# Exploring a minibinder's interface with a PaaI family thioesterase

The target is a PaaI family thioesterase from Euzebya.

Target sequence: MPTLTMDRAETLLADGFSKWVCELDLRFDAITEEGVVMRMPFDPKLCRAGGIVCGQAFMALADTASVFGMWAVAGDIRACTTVDLSTQMMRPISDADVLATTRVLRLGRSMAFVQVLLTADGDPRPAVNAQVTLALV

Starting minibinder: GIEVIKFPYEPYVVGFKVDDNLFVFVFKDDDQVEIQIITVDDDGSIISNEFFALKDIDEVDDLNLDDELKEAVKEFIRQ

Here is the predicted structure of the unmutated complex.
Amino acid sequence: MPTLTMDRAETLLADGFSKWVCELDLRFDAITEEGVVMRMPFDPKLCRAGGIVCGQAFMALADTASVFGMWAVAGDIRACTTVDLSTQMMRPISDADVLATTRVLRLGRSMAFVQVLLTADGDPRPAVNAQVTLALV
Amino acid sequence: GIEVIKFPYEPYVVGFKVDDNLFVFVFKDDDQVEIQIITVDDDGSIISNEFFALKDIDEVDDLNLDDELKEAVKEFIRQ
């Protein structure tokens, strides 16, 4: 039974996502049967005034992580498209890598619903909460 | 039954899943507790996504949740 491995995930990210998503230099800290933990390394270009990581970067991370989280749980690489992304910005992140932890809430025949929690590396308190709905093609 | 959704961020967050249609997330830090209640239809579409900031644990009783789930939420908050 093929599962999502680190090598497979890295290849899918490099080959299957837009160039600017690849420029975020996203990494995988963990891939399990429950989902993924992805890392967005800190870079000053991701920040708005005051050194705070911008909301657009959080949204890109959450959206990308949701797909890999779904693939990890499904146990195969299902073609999909994002049809809804909802985010709640609970606290700012400054000067830190951002970790995205996924939990697939529903995985059906045609739709997946994924919760993504974002934290600053070293701070376990959630900073951004996201809900992503994926249409499975 | 109530299924627990765990994150590697204890004691700051936990999720509860009921019957594939109801999801409750509890977010706590030193200053406050927030409760997220998500309901979905049978097709997986979100019906509602509600957030409640609690001043104290007794406000869990005002939420539109079954008593068993209210107690599970309170137990997590008391940790």

Every structure here is a prediction, and every statement about binding is inferred from those models rather than measured.

## Around the target's R106

What does V40L do in the binder's fourth strand?

Prediction: This variant is predicted to bind better than the start and becomes the current lead. Valine touches only the target's F113, while leucine also reaches R106, probably by resting against the greasy stem of the arginine. Binder F23 gives up its contact with R106, and binder N21 gains a hydrogen bond to it.

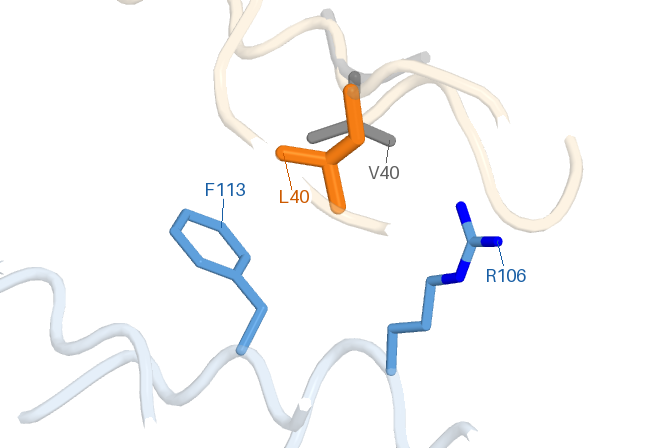
V40L beside target R106 and F113, with the old side chain gray, the new one orange and target residues blue. Dashes in these pictures mark polar contacts in a single prediction; the text counts only contacts that most of the models share.

What about the binder loop mutations D20P and D31E?

Prediction: Predicted affinity decreases sharply, so the lead stays. D20 lies against target R106 and makes a backbone hydrogen bond with it, whereas proline hardly reaches it. Position 31 has no stable target contact either way, making D20P the likelier culprit, though the pair is not separated.

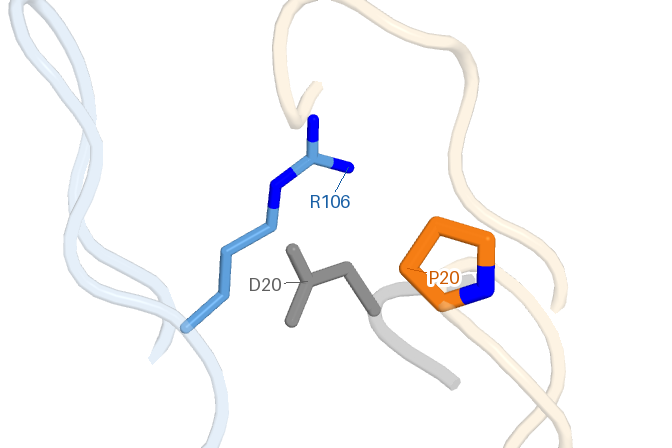
D20P with target R106.

And D20F alone?

Prediction: It ranks far lower than the current lead. Phenylalanine also loses the hydrogen bond and only grazes target R106, while binder P8 and Y9 leave target T101. Both replacements remove a negative charge beside an arginine, which suggests that aspartate's charge and polarity matter here.

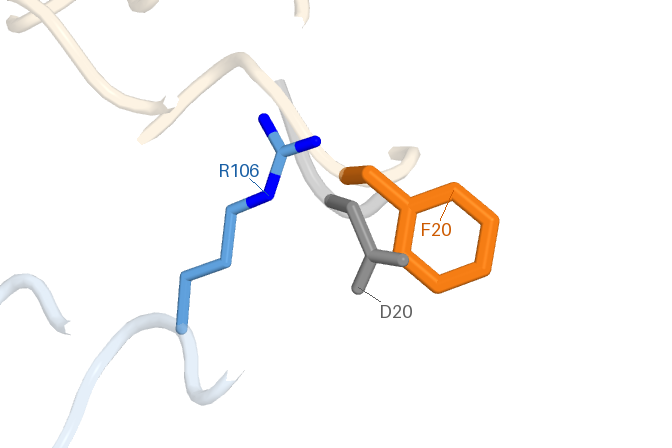
D20F with target R106.

## The target's polar strand surface and F113

How does the binder fare with E10T in a loop and Q36N in the fourth strand?

Prediction: The variant outperforms the current lead in silico and replaces it. E10 has no lasting contact, but threonine touches target P124 and hydrogen bonds to its backbone. The shorter amide at 36 keeps its hydrogen bond to target N129 and trades Q115 for Q131. Binder Y9 also shifts from target T101 toward V37. Either mutation could account for the gain.

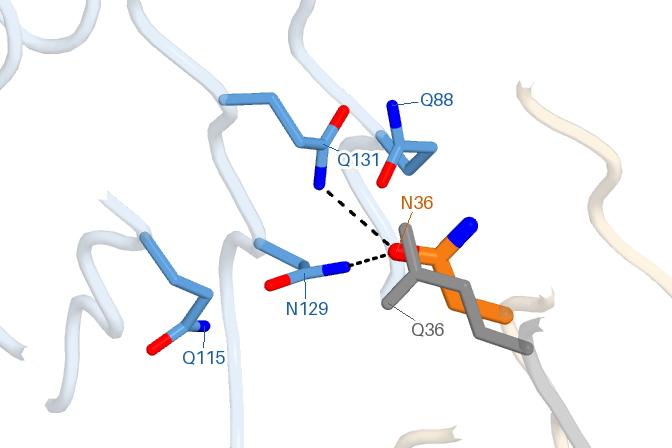
Q36N among target Q88, Q115, N129 and Q131.

What happens with D43S and I46Q, both in a binder loop?

Prediction: Predicted affinity increases, and both mutations carry forward in the new lead. Serine, like aspartate, only brushes target R106 and M111, and glutamine meets F113 as isoleucine does. The contacts leave the gain unexplained.

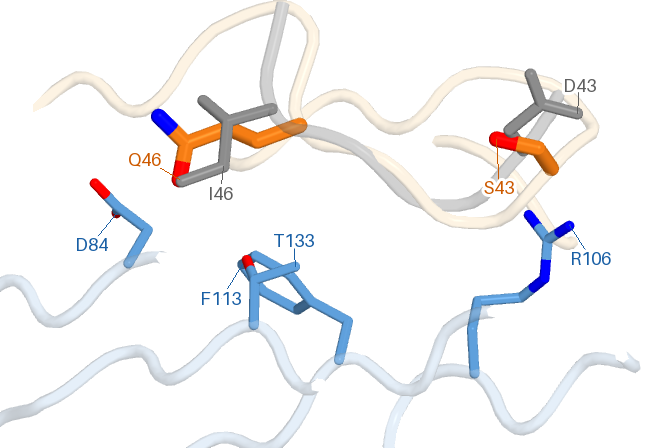
I46Q and D43S near target D84, R106, F113 and T133.

What if Q46M follows?

Prediction: The mutation is predicted to be deleterious and is dropped. Methionine still touches target F113, but binder N49 loses its packing against target Q131. With both isoleucine and methionine in lower-ranking designs, this site may prefer a polar tip.

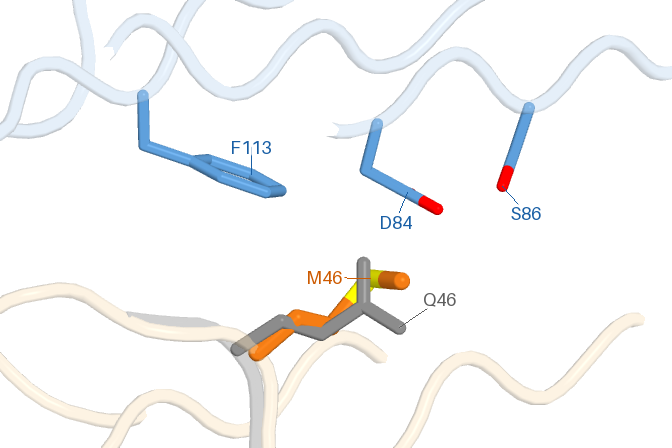
Q46M near target D84, S86 and F113.

## Along the target's T101 to L105

How do Y12H in a binder loop and F25Y in the third strand compare with the current lead?

Prediction: Together they are predicted to bind much worse. Histidine keeps the contact with target P124, and tyrosine keeps those with L105 and Q115, though binder P8 leaves target T101. A hydroxyl at 25 with no hydrogen bond to the target could be costly, but the contacts do not settle the cause.

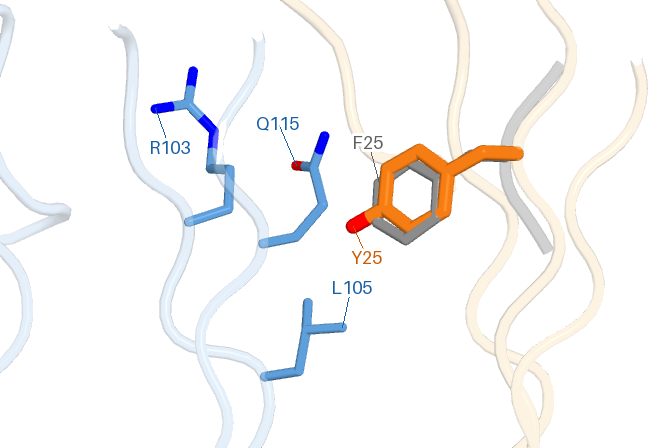
F25Y beside target R103, L105 and Q115.

What comes of combining the loop mutation F7Y with L40I?

Prediction: The pair is predicted to be neutral, and the lead is unchanged. Tyrosine preserves phenylalanine's packing against target T101, R103 and L117, and turns the Q115 contact into a hydrogen bond. Isoleucine reaches target R106 and F113 just as leucine does. Both swaps look tolerated, although opposing effects could be cancelling.

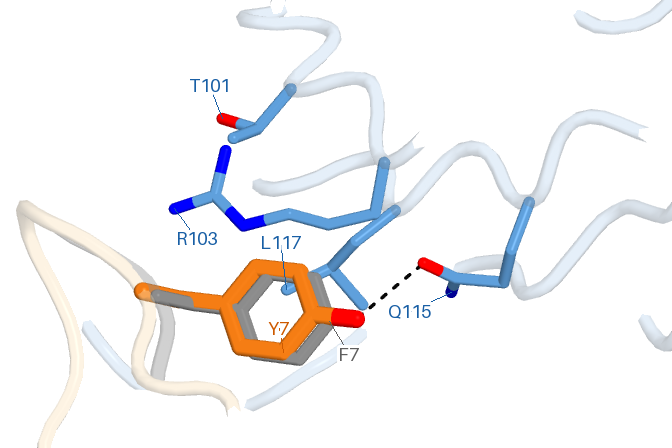
F7Y among target T101, R103, Q115 and L117.

What about F7H with F23Y in the third strand?

Prediction: This variant underperforms the current lead by a wide margin in silico. Histidine hydrogen bonds to target Q115 and touches L117, but the smaller ring loses T101 and R103. Y23 stays against target L105 and adds a hydrogen bond to its backbone. The new polar contacts apparently fail to repay the lost packing, though neither mutation is tested alone.

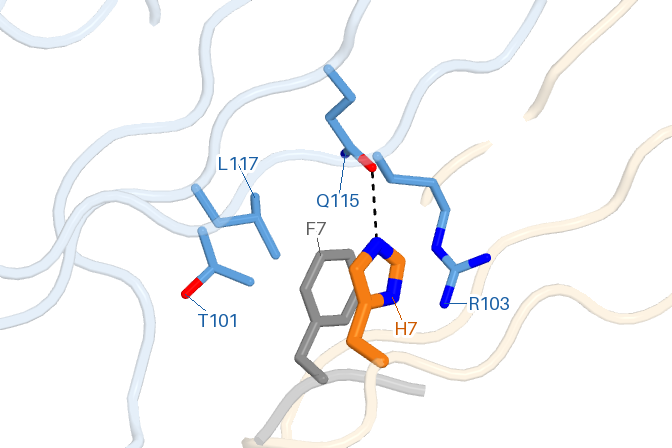
F7H among target T101, R103, Q115 and L117.

## The binder's fourth strand over F113

What does restoring the starting residue with L40V do?

Prediction: Predicted affinity decreases steeply, so leucine stays. Valine keeps target F113 but loses R106, and binder F23 returning to that arginine does not compensate. Leucine and isoleucine both span the two target residues, suggesting that valine is simply too small.

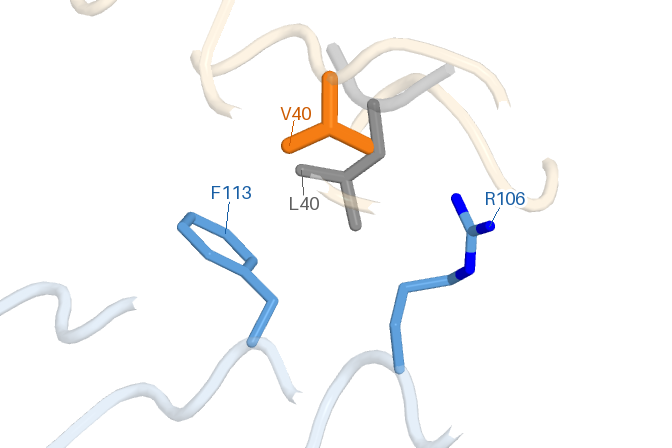
L40V beside target R106 and F113.

How does I38Y fare on the same strand?

Prediction: It ranks far lower than the current lead. Isoleucine touches only target F113, whereas tyrosine adds packing against L105 and Q131 and hydrogen bonds to N129 and Q131. Despite these extra contacts, the ring may crowd a polar patch already served by binder N36 and N49; the latter loses its packing against Q131.

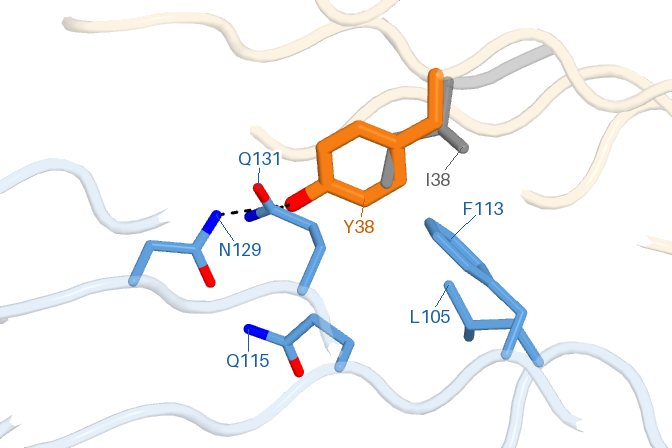
I38Y among target L105, F113, Q115, N129 and Q131.

What about I5L in the first strand together with I38L?

Prediction: The variant is predicted to bind worse and is set aside. L5 keeps the contact with target R103, and L38 adds Q131 to F113, but binder F7 and P8 slip off target T101. Both mutations remove branching next to the backbone, a feature that suits strands, so local shape may be responsible.

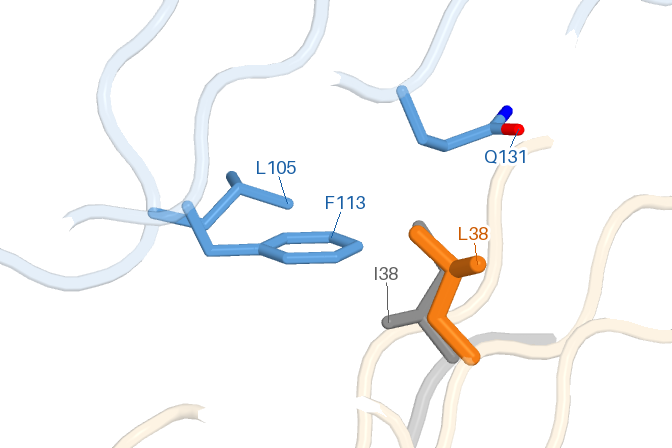
I38L beside target L105, F113 and Q131.

## The binder's central strands and neighboring loops

What happens with V13W in the second strand and D41H in a loop?

Prediction: The combination is predicted to be strongly deleterious. Valine sits against target L117 and P126; tryptophan keeps L117, leaves P126, touches Q115 and hydrogen bonds to N129. Meanwhile, histidine loses the backbone hydrogen bond between D41 and target R106. Crowding at 13 and lost charge at 41 are both plausible causes.

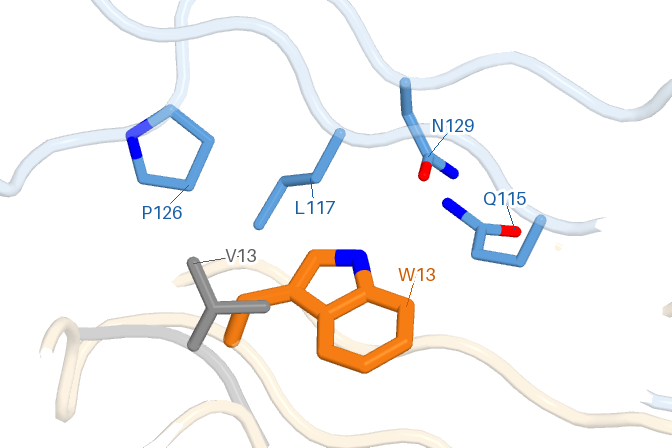
V13W among target Q115, L117, P126 and N129.

How does K28Y in the third strand fare alongside I38M?

Prediction: The pair ranks well below the current lead. Lysine only skims target P126, and tyrosine finds no steady partner. Methionine spreads from target F113 to L105 and Q131, while binder Q46 loses F113. K28Y may contribute, but every replacement at 38 appears in a lower-ranking variant, hinting that isoleucine's compact, branched shape fits well.

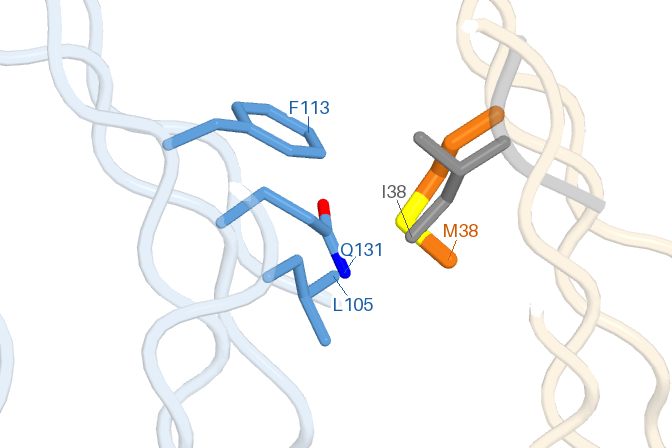
I38M beside target L105, F113 and Q131.

What do the binder loop mutations Y9E and Y12L do?

Prediction: Predicted affinity is essentially unchanged, and the lead stays. Y9 rests against target V37 and L99, while glutamate instead touches and hydrogen bonds to T101, which binder P8 leaves. L12 retains target P124 and adds R125. Neither aromatic ring seems essential when they are replaced this way.

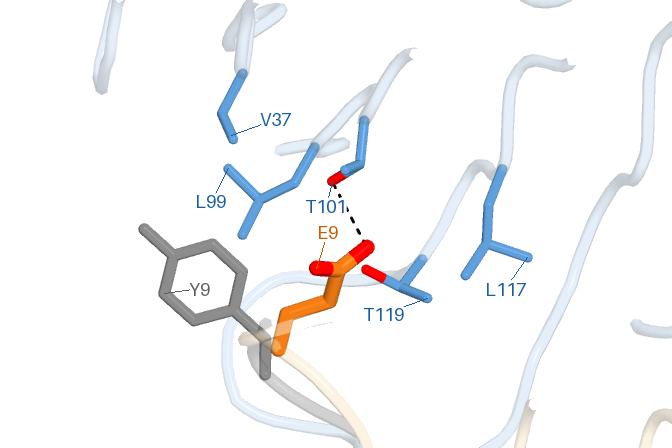
Y9E near target V37, L99, T101, L117 and T119.

What about E34I in the fourth strand with Q46A?

Prediction: This variant underperforms the current lead in silico. Isoleucine touches target M90 as glutamate does, gaining no new partner. Alanine is too short to maintain glutamine's contact with target F113, a plausible cause that cannot be separated from E34I.

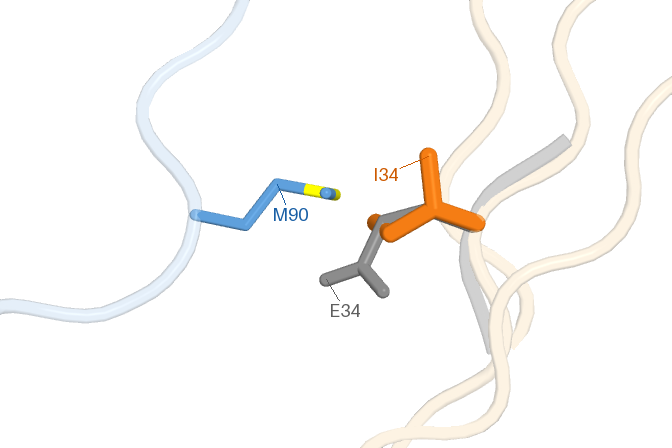
E34I with target M90.

## The target's R91, T101 and P124 to N129

How does I5K combine with the loop mutation D30P?

Prediction: The variant is predicted to bind far worse than the current lead. Lysine loses isoleucine's contact with target R103, perhaps through charge repulsion. Proline settles against target R125, which aspartate hardly reaches, but neighboring binder D29 loses its salt bridge to target R91. Either change could be costly.

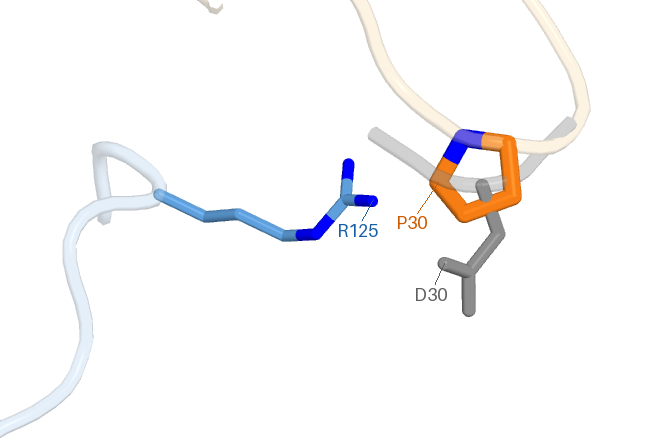
D30P with target R125.

What does P8T do on its own?

Prediction: Predicted affinity decreases, so proline stays. P8 rests against target T101, but threonine makes no steady contact, and binder F7 loses both T101 and R103. Proline's rigid ring probably helps hold this loop in position.

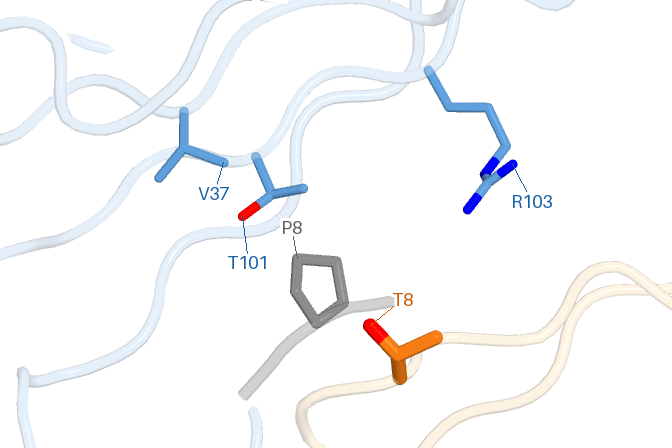
P8T near target V37, T101 and R103.

What happens with F27S in the third strand?

Prediction: It is predicted to be highly deleterious and is not kept. Phenylalanine contacts target M90, L117, P126 and N129. Serine keeps M90 and hydrogen bonds to N129, but abandons L117 and P126, likely leaving a hydrophobic gap. Binder N36 also loses its hydrogen bonds to target N129 and Q131.

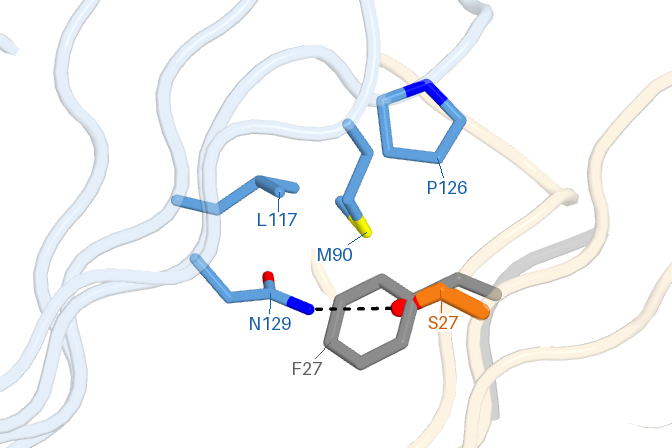
F27S among target M90, L117, P126 and N129.

## What this target wants from a binder

The best design carries E10T, Q36N, V40L, D43S and I46Q. It ranks far higher than the start, and its interface is predicted with confidence.

Final sequence: GIEVIKFPYTPYVVGFKVDDNLFVFVFKDDDQVEINIITLDDSGSQISNEFFALKDIDEVDDLNLDDELKEAVKEFIRQ

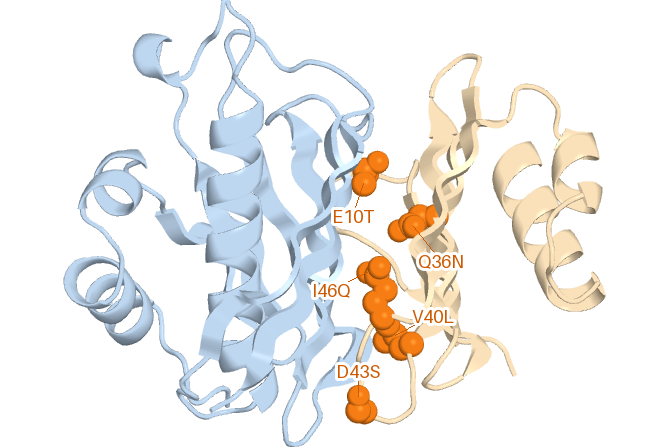
The final complex, with the target pale blue, the binder pale orange and side chains that differ from the start as orange spheres.

The predictions favor hydrophobic side chains sized to the target's exposed strands. Binder F27 covers the patch formed by target M90, L117 and P126, with V13 alongside. Position 40 wants leucine, or possibly isoleucine, to bridge target R106 and F113, while 38 fares best as isoleucine. Along target T101 to L105, the models favor binder I5, a phenylalanine or tyrosine at 7, a rigid P8, and phenylalanines at 23 and 25, though much of that evidence comes from paired mutations.

Around this core, the predictions favor polar residues: binder D20 and probably D41 beside target R106, and D29 opposite R91. Binder T10 by target P124, N36 by N129 and Q131, and S43 with Q46 near R106 and F113 are favored as the pairs in which they arrived.

The models argue against shrinking 27 or 40, replacing D20 with a nonpolar residue, or adding bulk at 38, and more tentatively against a positive charge facing target R103. Extra contacts alone do not raise predicted affinity; the favored side chains fit without displacing their neighbors.